The target is a NifB/NifX family molybdenum-iron cluster-binding protein from Desulfobulbus.

Target sequence: MKIAFTVAGTDMSAAIDPRFGRCFGFLIYNLDDDTFAMHENKNREAAHGAGIQSAESLVRSGAQAVITGQCGPKAFQVLRTAGIKIFATTATGVADALTLYRQGRLPEISAPHAQGRGR

Starting minibinder sequence: SFTYHSMRRFLREMQKATKEQRLETTKRYANQLVEYLGVMKEEKVNIDEMSGDELSEFLQKAVDEAREKGLSKESILFLAVLMPYALPDGDDD

The predicted pose of the binder on its target:
């Protein structure tokens, strides 16, 4: 089973990037063998549709869940329709976020996005 | 595959599209895709005359049918990618 983290770095010491569509990169973590690979997000500078294209790229990676800070409504729609679960984290680092995910302590975003409460 | 290459072409075309071109481009690819997949055949609707909201709802039904028929993950992904582009430009990021 593979999961993804939105990251601001290249390895397990990286910070979480709180943005989904325009994050620096995706760290794909394999829960079965504890290996990972980081992929820089080529969509972060797209003129528009960064979230949609980032979601497409993520689905193609084979990840079944993504751990991020926030997720825009169009990205959320693609991820949800494609069957990717979305977990929110306030952890600052990937390693901590992974620990919280394994403990079942990260909330799943299961409702249509809102603009956030003033965010 | 046909579905993957068509999706990549769509995404590339959308990067060049103006706001005015987005809905028409989405409709063109939606027409091609539903015909290729053989879904939504019982709908007596013309995609070319739909609003963006109608197209988005139509595509959701197409996703539901594709899942029920066990169509490929690529098929479902392309339908999912088309849906948000049917909607007016708003929360792109």
């Amino acid at each position: 089973m593979k999961i993804a983290f939105t990251v601001a770095g290249t390895d397990m010491s990286a910070a979480i990037d709180p943005r989904f569509g325009r994050c620096f990169g995706f760290l794909i973590y394999n829960l079965d063998d504890d290996t990972f690979a980081m992929h820089e997000n080529k969509n972060r500078e797209a003129a528009h549709g960064a979230g949609i294209q980032s979601a497409e790229s993520l689905v193609r990676s084979g990840a079944q869940a993504v751990i991020t800070g926030q997720c825009g409504p169009k990205a959320f729609q693609v991820l949800r329709t494609a069957g990717i679960k979305i977990f929110a984290t306030t952890a600052t680092g990937v390693a901590d976020a992974l620990t919280l995910y394994r403990q079942g302590r990260l909330p799943e975003i299961s409702a249509p996005h809102a603009q956030g409460r003033g965010r | 595959s046909f579905t993957y290459h068509s999706m990549r072409r769509f995404l590339r075309e959308m990067q060049k599209a103006t706001k005015e071109q987005r809905l028409e481009t989405t409709k063109r690819y939606a027409n091609q895709l539903v015909e290729y997949l053989g879904v939504m055949k019982e709908e007596k609707v013309n995609i070319d005359e739909m609003s963006g909201d109608e197209l988005s709802e139509f595509l959701q039904k197409a996703v539901d049918e594709a899942r029920e028929k066990g169509l490929s993950k690529e098929s479902i992904l392309f339908l999912a990618v088309l849906m948000p582009y049917a909607l007016p430009d708003g929360d792109d990021d």

All structures and outcomes described here were computed, and none was measured in an experiment.

## Step 1

Asp91→Ala, in the binder's C-terminal loop, left predicted affinity essentially unchanged. Alanine still lay against target Pro73 and added a backbone hydrogen bond with target Lys74, while binder Asp92 lost touch with target His48. The carboxylate appeared dispensable, and the starting design remained the reference.

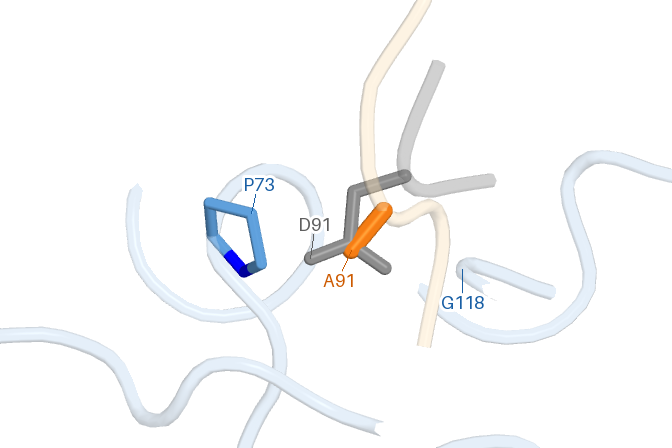
Asp91→Ala near target Pro73 and Gly118, with the old side chain gray, the new one orange and target residues blue. Each close-up shows one of several predicted models, with close polar atoms joined by dashes; the text goes by what most predictions agree on, which may be fewer bonds.

## Step 2

Leu77→Phe, in the binder's fourth helix, was computed to be strongly unfavorable. Phenylalanine kept leucine's contacts with target Glu56 and Val59 and also reached target Val78 and Ala82. However, binder Met14 and Asp92 lost target His48, and binder Val81 lost target Glu56. The bulky ring may have displaced the binder, so it was not kept.

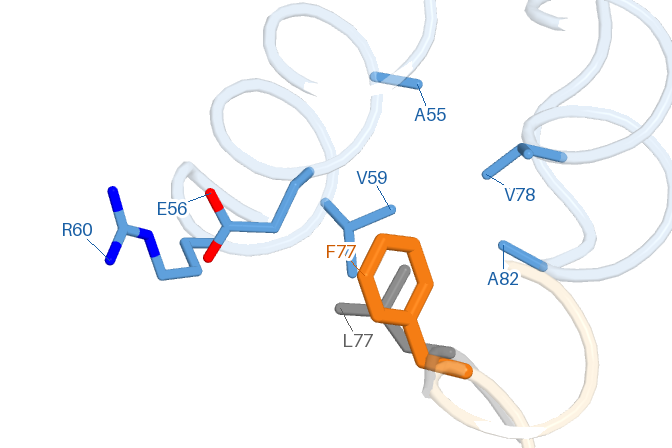
Leu77→Phe among target Glu56, Val59, Val78 and Ala82.

## Step 3

With Met7→Thr, in the binder's first helix, the modelled interface improved. Both the long, flexible methionine and the short, polar threonine rested against target Glu56, so the contacts did not explain the gain. This design became the reference.

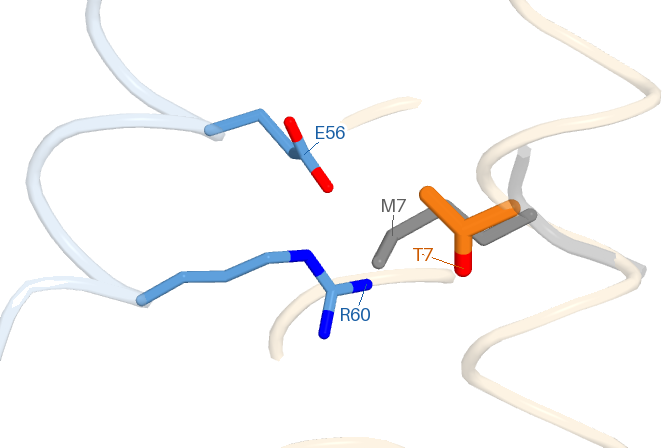
Met7→Thr beside target Glu56 and Arg60.

## Step 4

Leu87→Ala, in the binder's C-terminal loop, was predicted to be harmless. Leucine had only grazed target Lys74 and Gln77, and alanine made no lasting contact, so there was probably little to lose. The reference kept leucine.

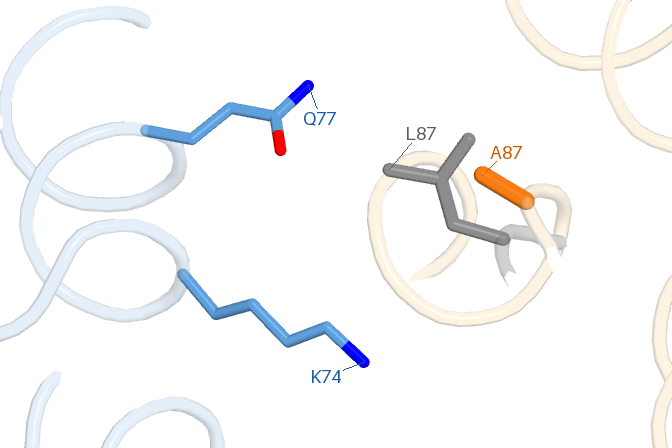
Leu87→Ala near target Lys74 and Gln77.

## Step 5

Predicted affinity held steady after Glu74→Thr in the binder's fourth helix. Glutamate had formed a salt bridge with target Arg60, which threonine only brushed. The ion pair apparently contributed little, as is common when water competes for the charges. The reference was unchanged.

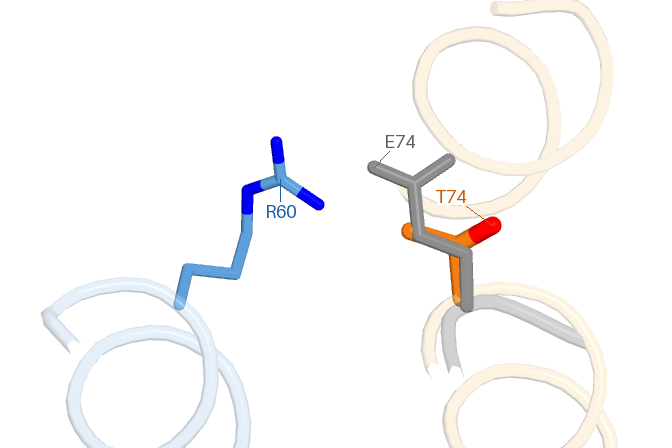
Glu74→Thr opposite target Arg60.

## Step 6

Together, Arg22→Lys, Ile76→Ala, Pro84→Lys and Asp93→Val were predicted to diminish binding sharply. In the reference, binder Arg22 had touched target His48, binder Ile76 had met target Thr81, and binder Asp93 had paired with target Arg22. Binder Pro84 had sat among target Ile52, Lys74, Gln77 and Val78, a plausibly poor place for a long, positive side chain. The variant could not be placed reliably on the target, leaving the cause uncertain, and it was dropped.

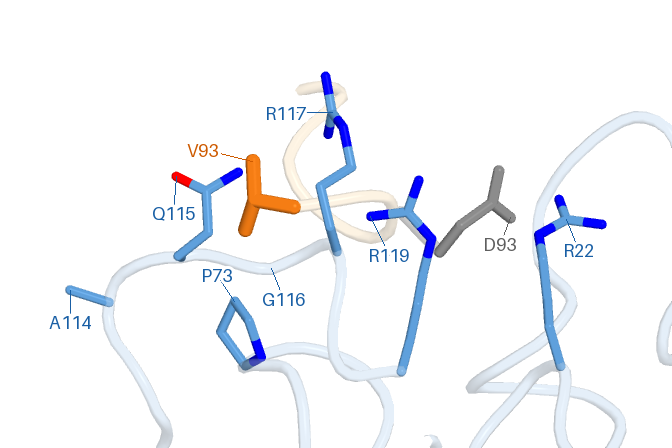
Asp93→Val near target Arg22, Pro73 and Arg119, with the variant laid onto the earlier design's pose.

## Step 7

The modelled interface deteriorated greatly with Ala17→Glu, Leu77→Trp, Met83→Gln and Asp93→Gln. These replaced a binder loop residue that skimmed target His48, the leucine against target Glu56, Val59 and Arg60, the methionine against target Thr81, and the acidic partner of target Arg22. No trustworthy binding arrangement emerged. Crowding by tryptophan would fit step 2, but was not isolated here. The reference stood.

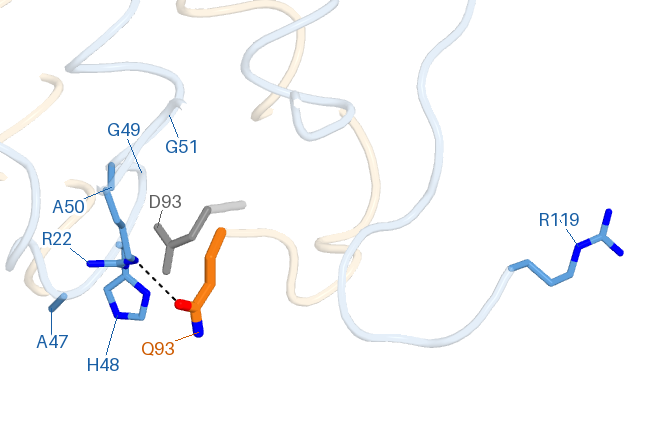
Asp93→Gln near target Arg22, His48 and Gly49.

## Step 8

Pro84→Ala, in the binder's fourth helix, was predicted to boost binding. Proline had touched target Ile52, Lys74, Gln77 and Val78, whereas alanine touched only Ile52. Nearby, binder Val81 gained target Ile52 and binder Met83 gained target Gln77, while binder Gln15 moved its hydrogen bond from the backbone of target His48 to target Gln53. Alanine is small and supplies the backbone NH that proline lacks, so it may have let the helix settle better. It entered the reference.

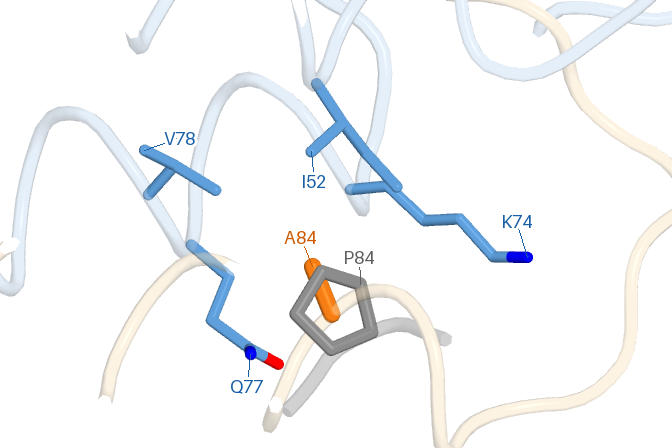
Pro84→Ala among target Ile52, Lys74, Gln77 and Val78.

## Step 9

Ser56→Phe, in the binder's third helix, was computed to be neutral. Serine had made no persistent contact, and the ring reached target Gln77, but binder Leu87 lost a backbone hydrogen bond to target Lys74. The two changes may have offset each other, and the reference stayed as it was.

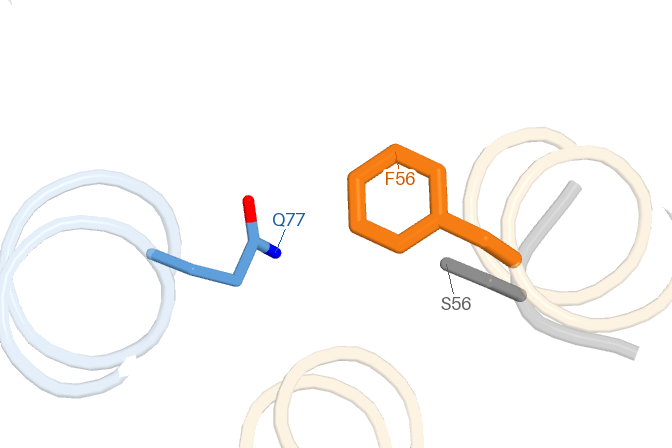
Ser56→Phe beside target Gln77.

## Step 10

Predicted affinity increased when Arg8→Gln, Ser56→Phe, Val81→Ile and Tyr85→Ala were combined. In the binder's first helix, Arg8 had formed a salt bridge with target Glu56 but also lay near the like charge of target Arg60. Glutamine hydrogen bonded to that glutamate, presumably without the repulsion. Binder Phe56 again met target Gln77.

In the fourth helix, isoleucine's extra carbon added target Val78 to valine's contacts with target Ile52 and Glu56. Binder Tyr85 had covered target Gly49 and Ile52, whereas alanine only skimmed target Ile52 and Lys74. Binder Met14 lost its backbone hydrogen bond to target His48. No single substitution could be credited, and all four entered the reference.

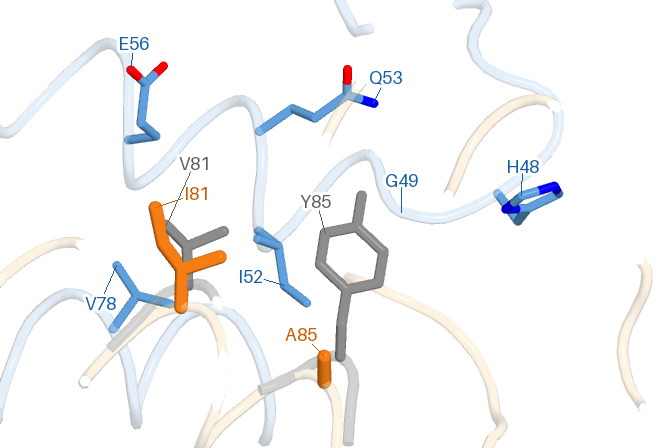
Val81→Ile and Tyr85→Ala near target Gly49, Ile52, Glu56 and Val78.

## Step 11

The set Met14→Ile, Glu74→Gln, Leu77→Phe and Asp91→Val was predicted to be very harmful. Binder position 14 had no stable contact before or after, Gln74 gave up the salt bridge to target Arg60, and Val91 added target Pro73. Binder Phe77 exchanged target Arg60 for Val78. Earlier single substitutions at 74 and 91 had been tolerated, making phenylalanine the likeliest cause, given step 2. None was kept.

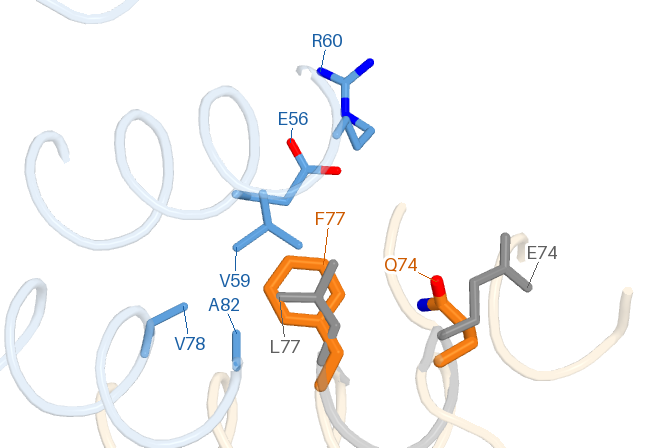
Leu77→Phe and Glu74→Gln near target Glu56, Val59, Arg60 and Val78.

## Step 12

Ile81→Leu, Leu87→Ser, Asp89→Ala and Asp91→Ile were jointly computed to be unfavorable. Binder Leu81 no longer reached target Ile52. In the binder's loop, Ser87 replaced packing against target Lys74 and Gln77 with a backbone hydrogen bond to that lysine, Ala89 lost the salt bridge to it, and Ile91 left target Gln115. Binder Ala84 and Asp92 also shed contacts. The loosening around target Ile52 and Lys74 may have been responsible, and the reference was retained.

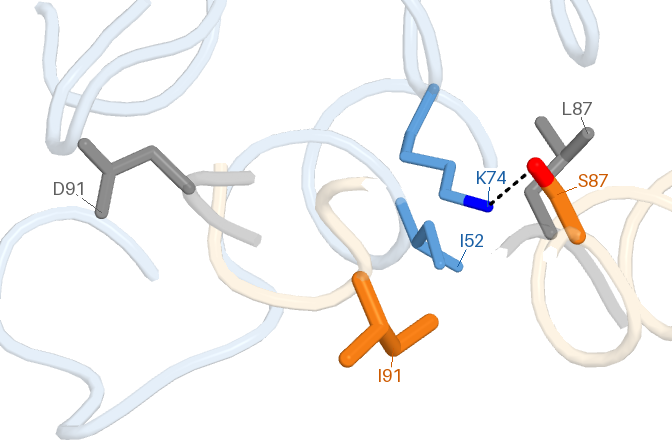
Asp91→Ile and Leu87→Ser with target Ile52 and Lys74, the old binder laid onto the new pose.

## Step 13

Predicted affinity decreased with Ile81→Tyr. Tyrosine touched the same target residues, Ile52, Glu56 and Val78, but binder Glu74 and Leu77 both lost target Arg60, and binder Val63 lost target Thr81. Despite new contacts elsewhere, the large ring seemed to shift the fourth helix from its seat. Isoleucine stayed.

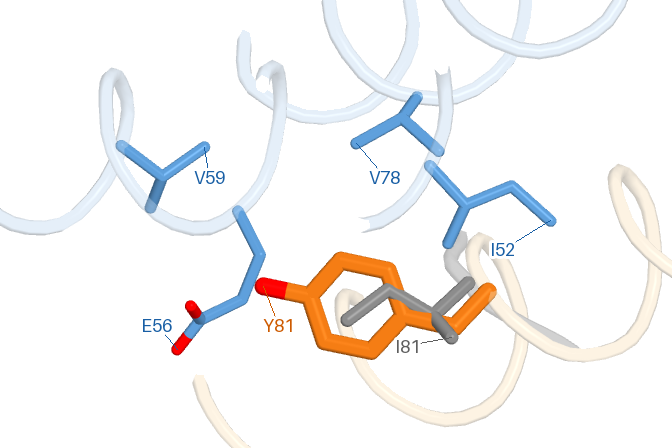
Ile81→Tyr among target Ile52, Glu56, Val59 and Val78.

## Step 14

Asp91→Asn made no appreciable difference to the modelled interface. The amide kept target Gln115, added target Pro73 and hydrogen bonded to the backbone of target His113, while binder Asp93 reached target Arg19 and Phe20. Contacts made by a probably mobile tail seemed to count for little, and the reference did not change.

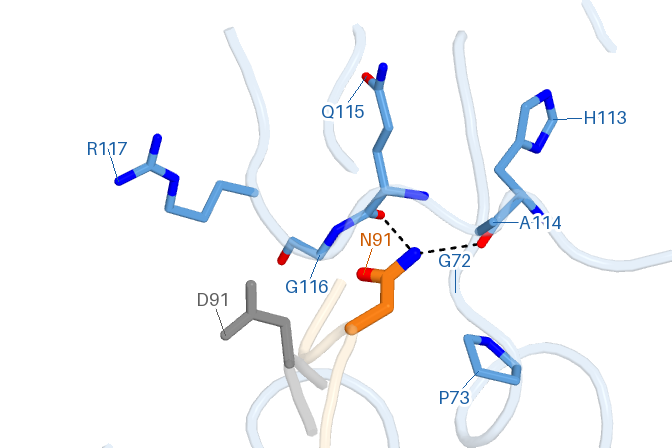
Asp91→Asn near target Pro73, His113 and Gln115.

## Step 15

Combining Met83→Trp, Ala84→Pro, Asp91→Glu and Asp93→Gln was predicted to diminish binding greatly. Binder Trp83 lost methionine's contact with target Gln77, while Pro84 added target Val78. In the binder's tail, Glu91 moved from target Gln115 to Gly116, Gln93 made only glancing contacts, and Asp89 lost its salt bridge to target Lys74. Restoring proline reversed step 8 and probably contributed, though the other substitutions could have too. The variant was discarded.

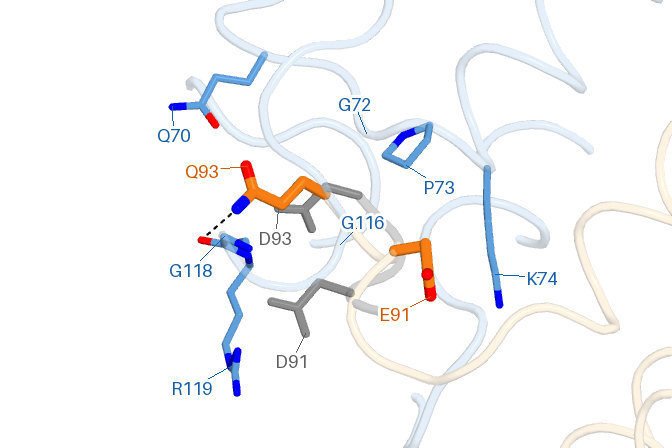
Asp93→Gln and Asp91→Glu near target Gly72, Pro73, Gly116 and Arg119.

## Step 16

With Leu87→Trp, the modelled interface deteriorated. Leucine had packed against target Lys74 and Gln77 in this reference, whereas tryptophan offered only a backbone hydrogen bond to that lysine. A new salt bridge from binder Asp93 to target Arg22 did not compensate. Since alanine had been tolerated earlier, the indole's bulk may have mattered more than the lost packing. Leucine stayed.

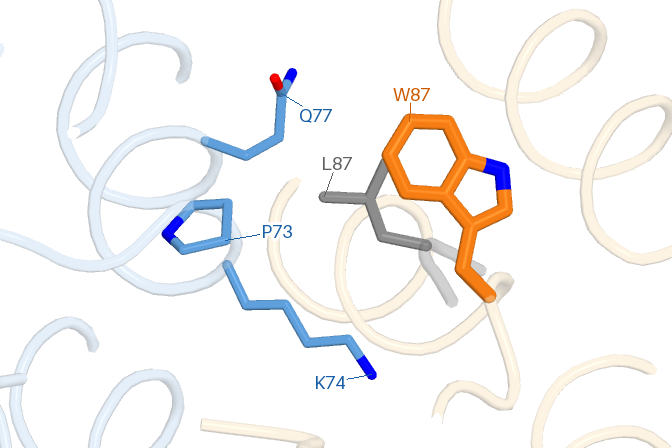
Leu87→Trp near target Pro73, Lys74 and Gln77.

## What the target wants

The best design came from step 10 and carried Met7→Thr, Arg8→Gln, Ser56→Phe, Val81→Ile, Pro84→Ala and Tyr85→Ala. Its interface was modelled with confidence and was computed to be far more favorable than the starting one.

Final sequence: SFTYHSTQRFLREMQKATKEQRLETTKRYANQLVEYLGVMKEEKVNIDEMSGDELFEFLQKAVDEAREKGLSKESILFLAILMAAALPDGDDD

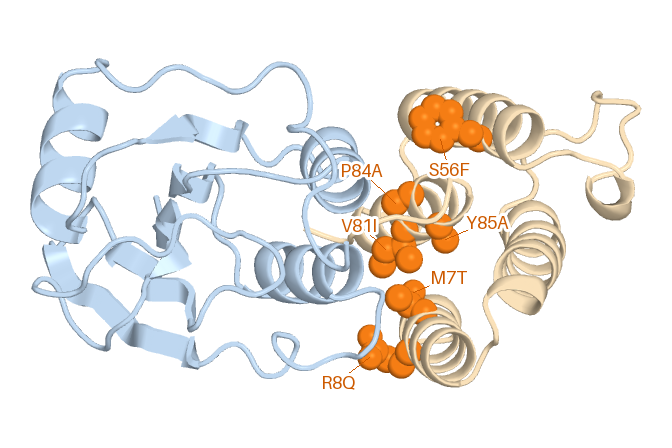
The final complex, with the target pale blue, the binder pale orange and side chains that differ from the start as orange spheres.

The predictions favored compact aliphatic side chains along the binder's fourth helix: leucine at 77 against target Glu56, Val59 and Arg60, isoleucine at 81 against target Ile52, Glu56 and Val78, and alanine at 84 beside target Ile52, Lys74 and Gln77. Near target Glu56 and Arg60, they favored threonine at binder position 7 and neutral glutamine at 8, although Gln8, like Ile81, was supported only as part of a group.

Around this core, binder Gln15 and Arg22 hydrogen bonded to target His48, binder Val63 and Arg67 met target Thr81, and binder Asp89 and Asp92 paired with target Lys74 and Arg22. None of these was tested alone. Binder positions 74 and 91 tolerated the loss of their charge.

The predictions argued against aromatic rings at binder positions 77, 81 and 87, and against proline at 84. A close fit appeared to matter more than additional contacts.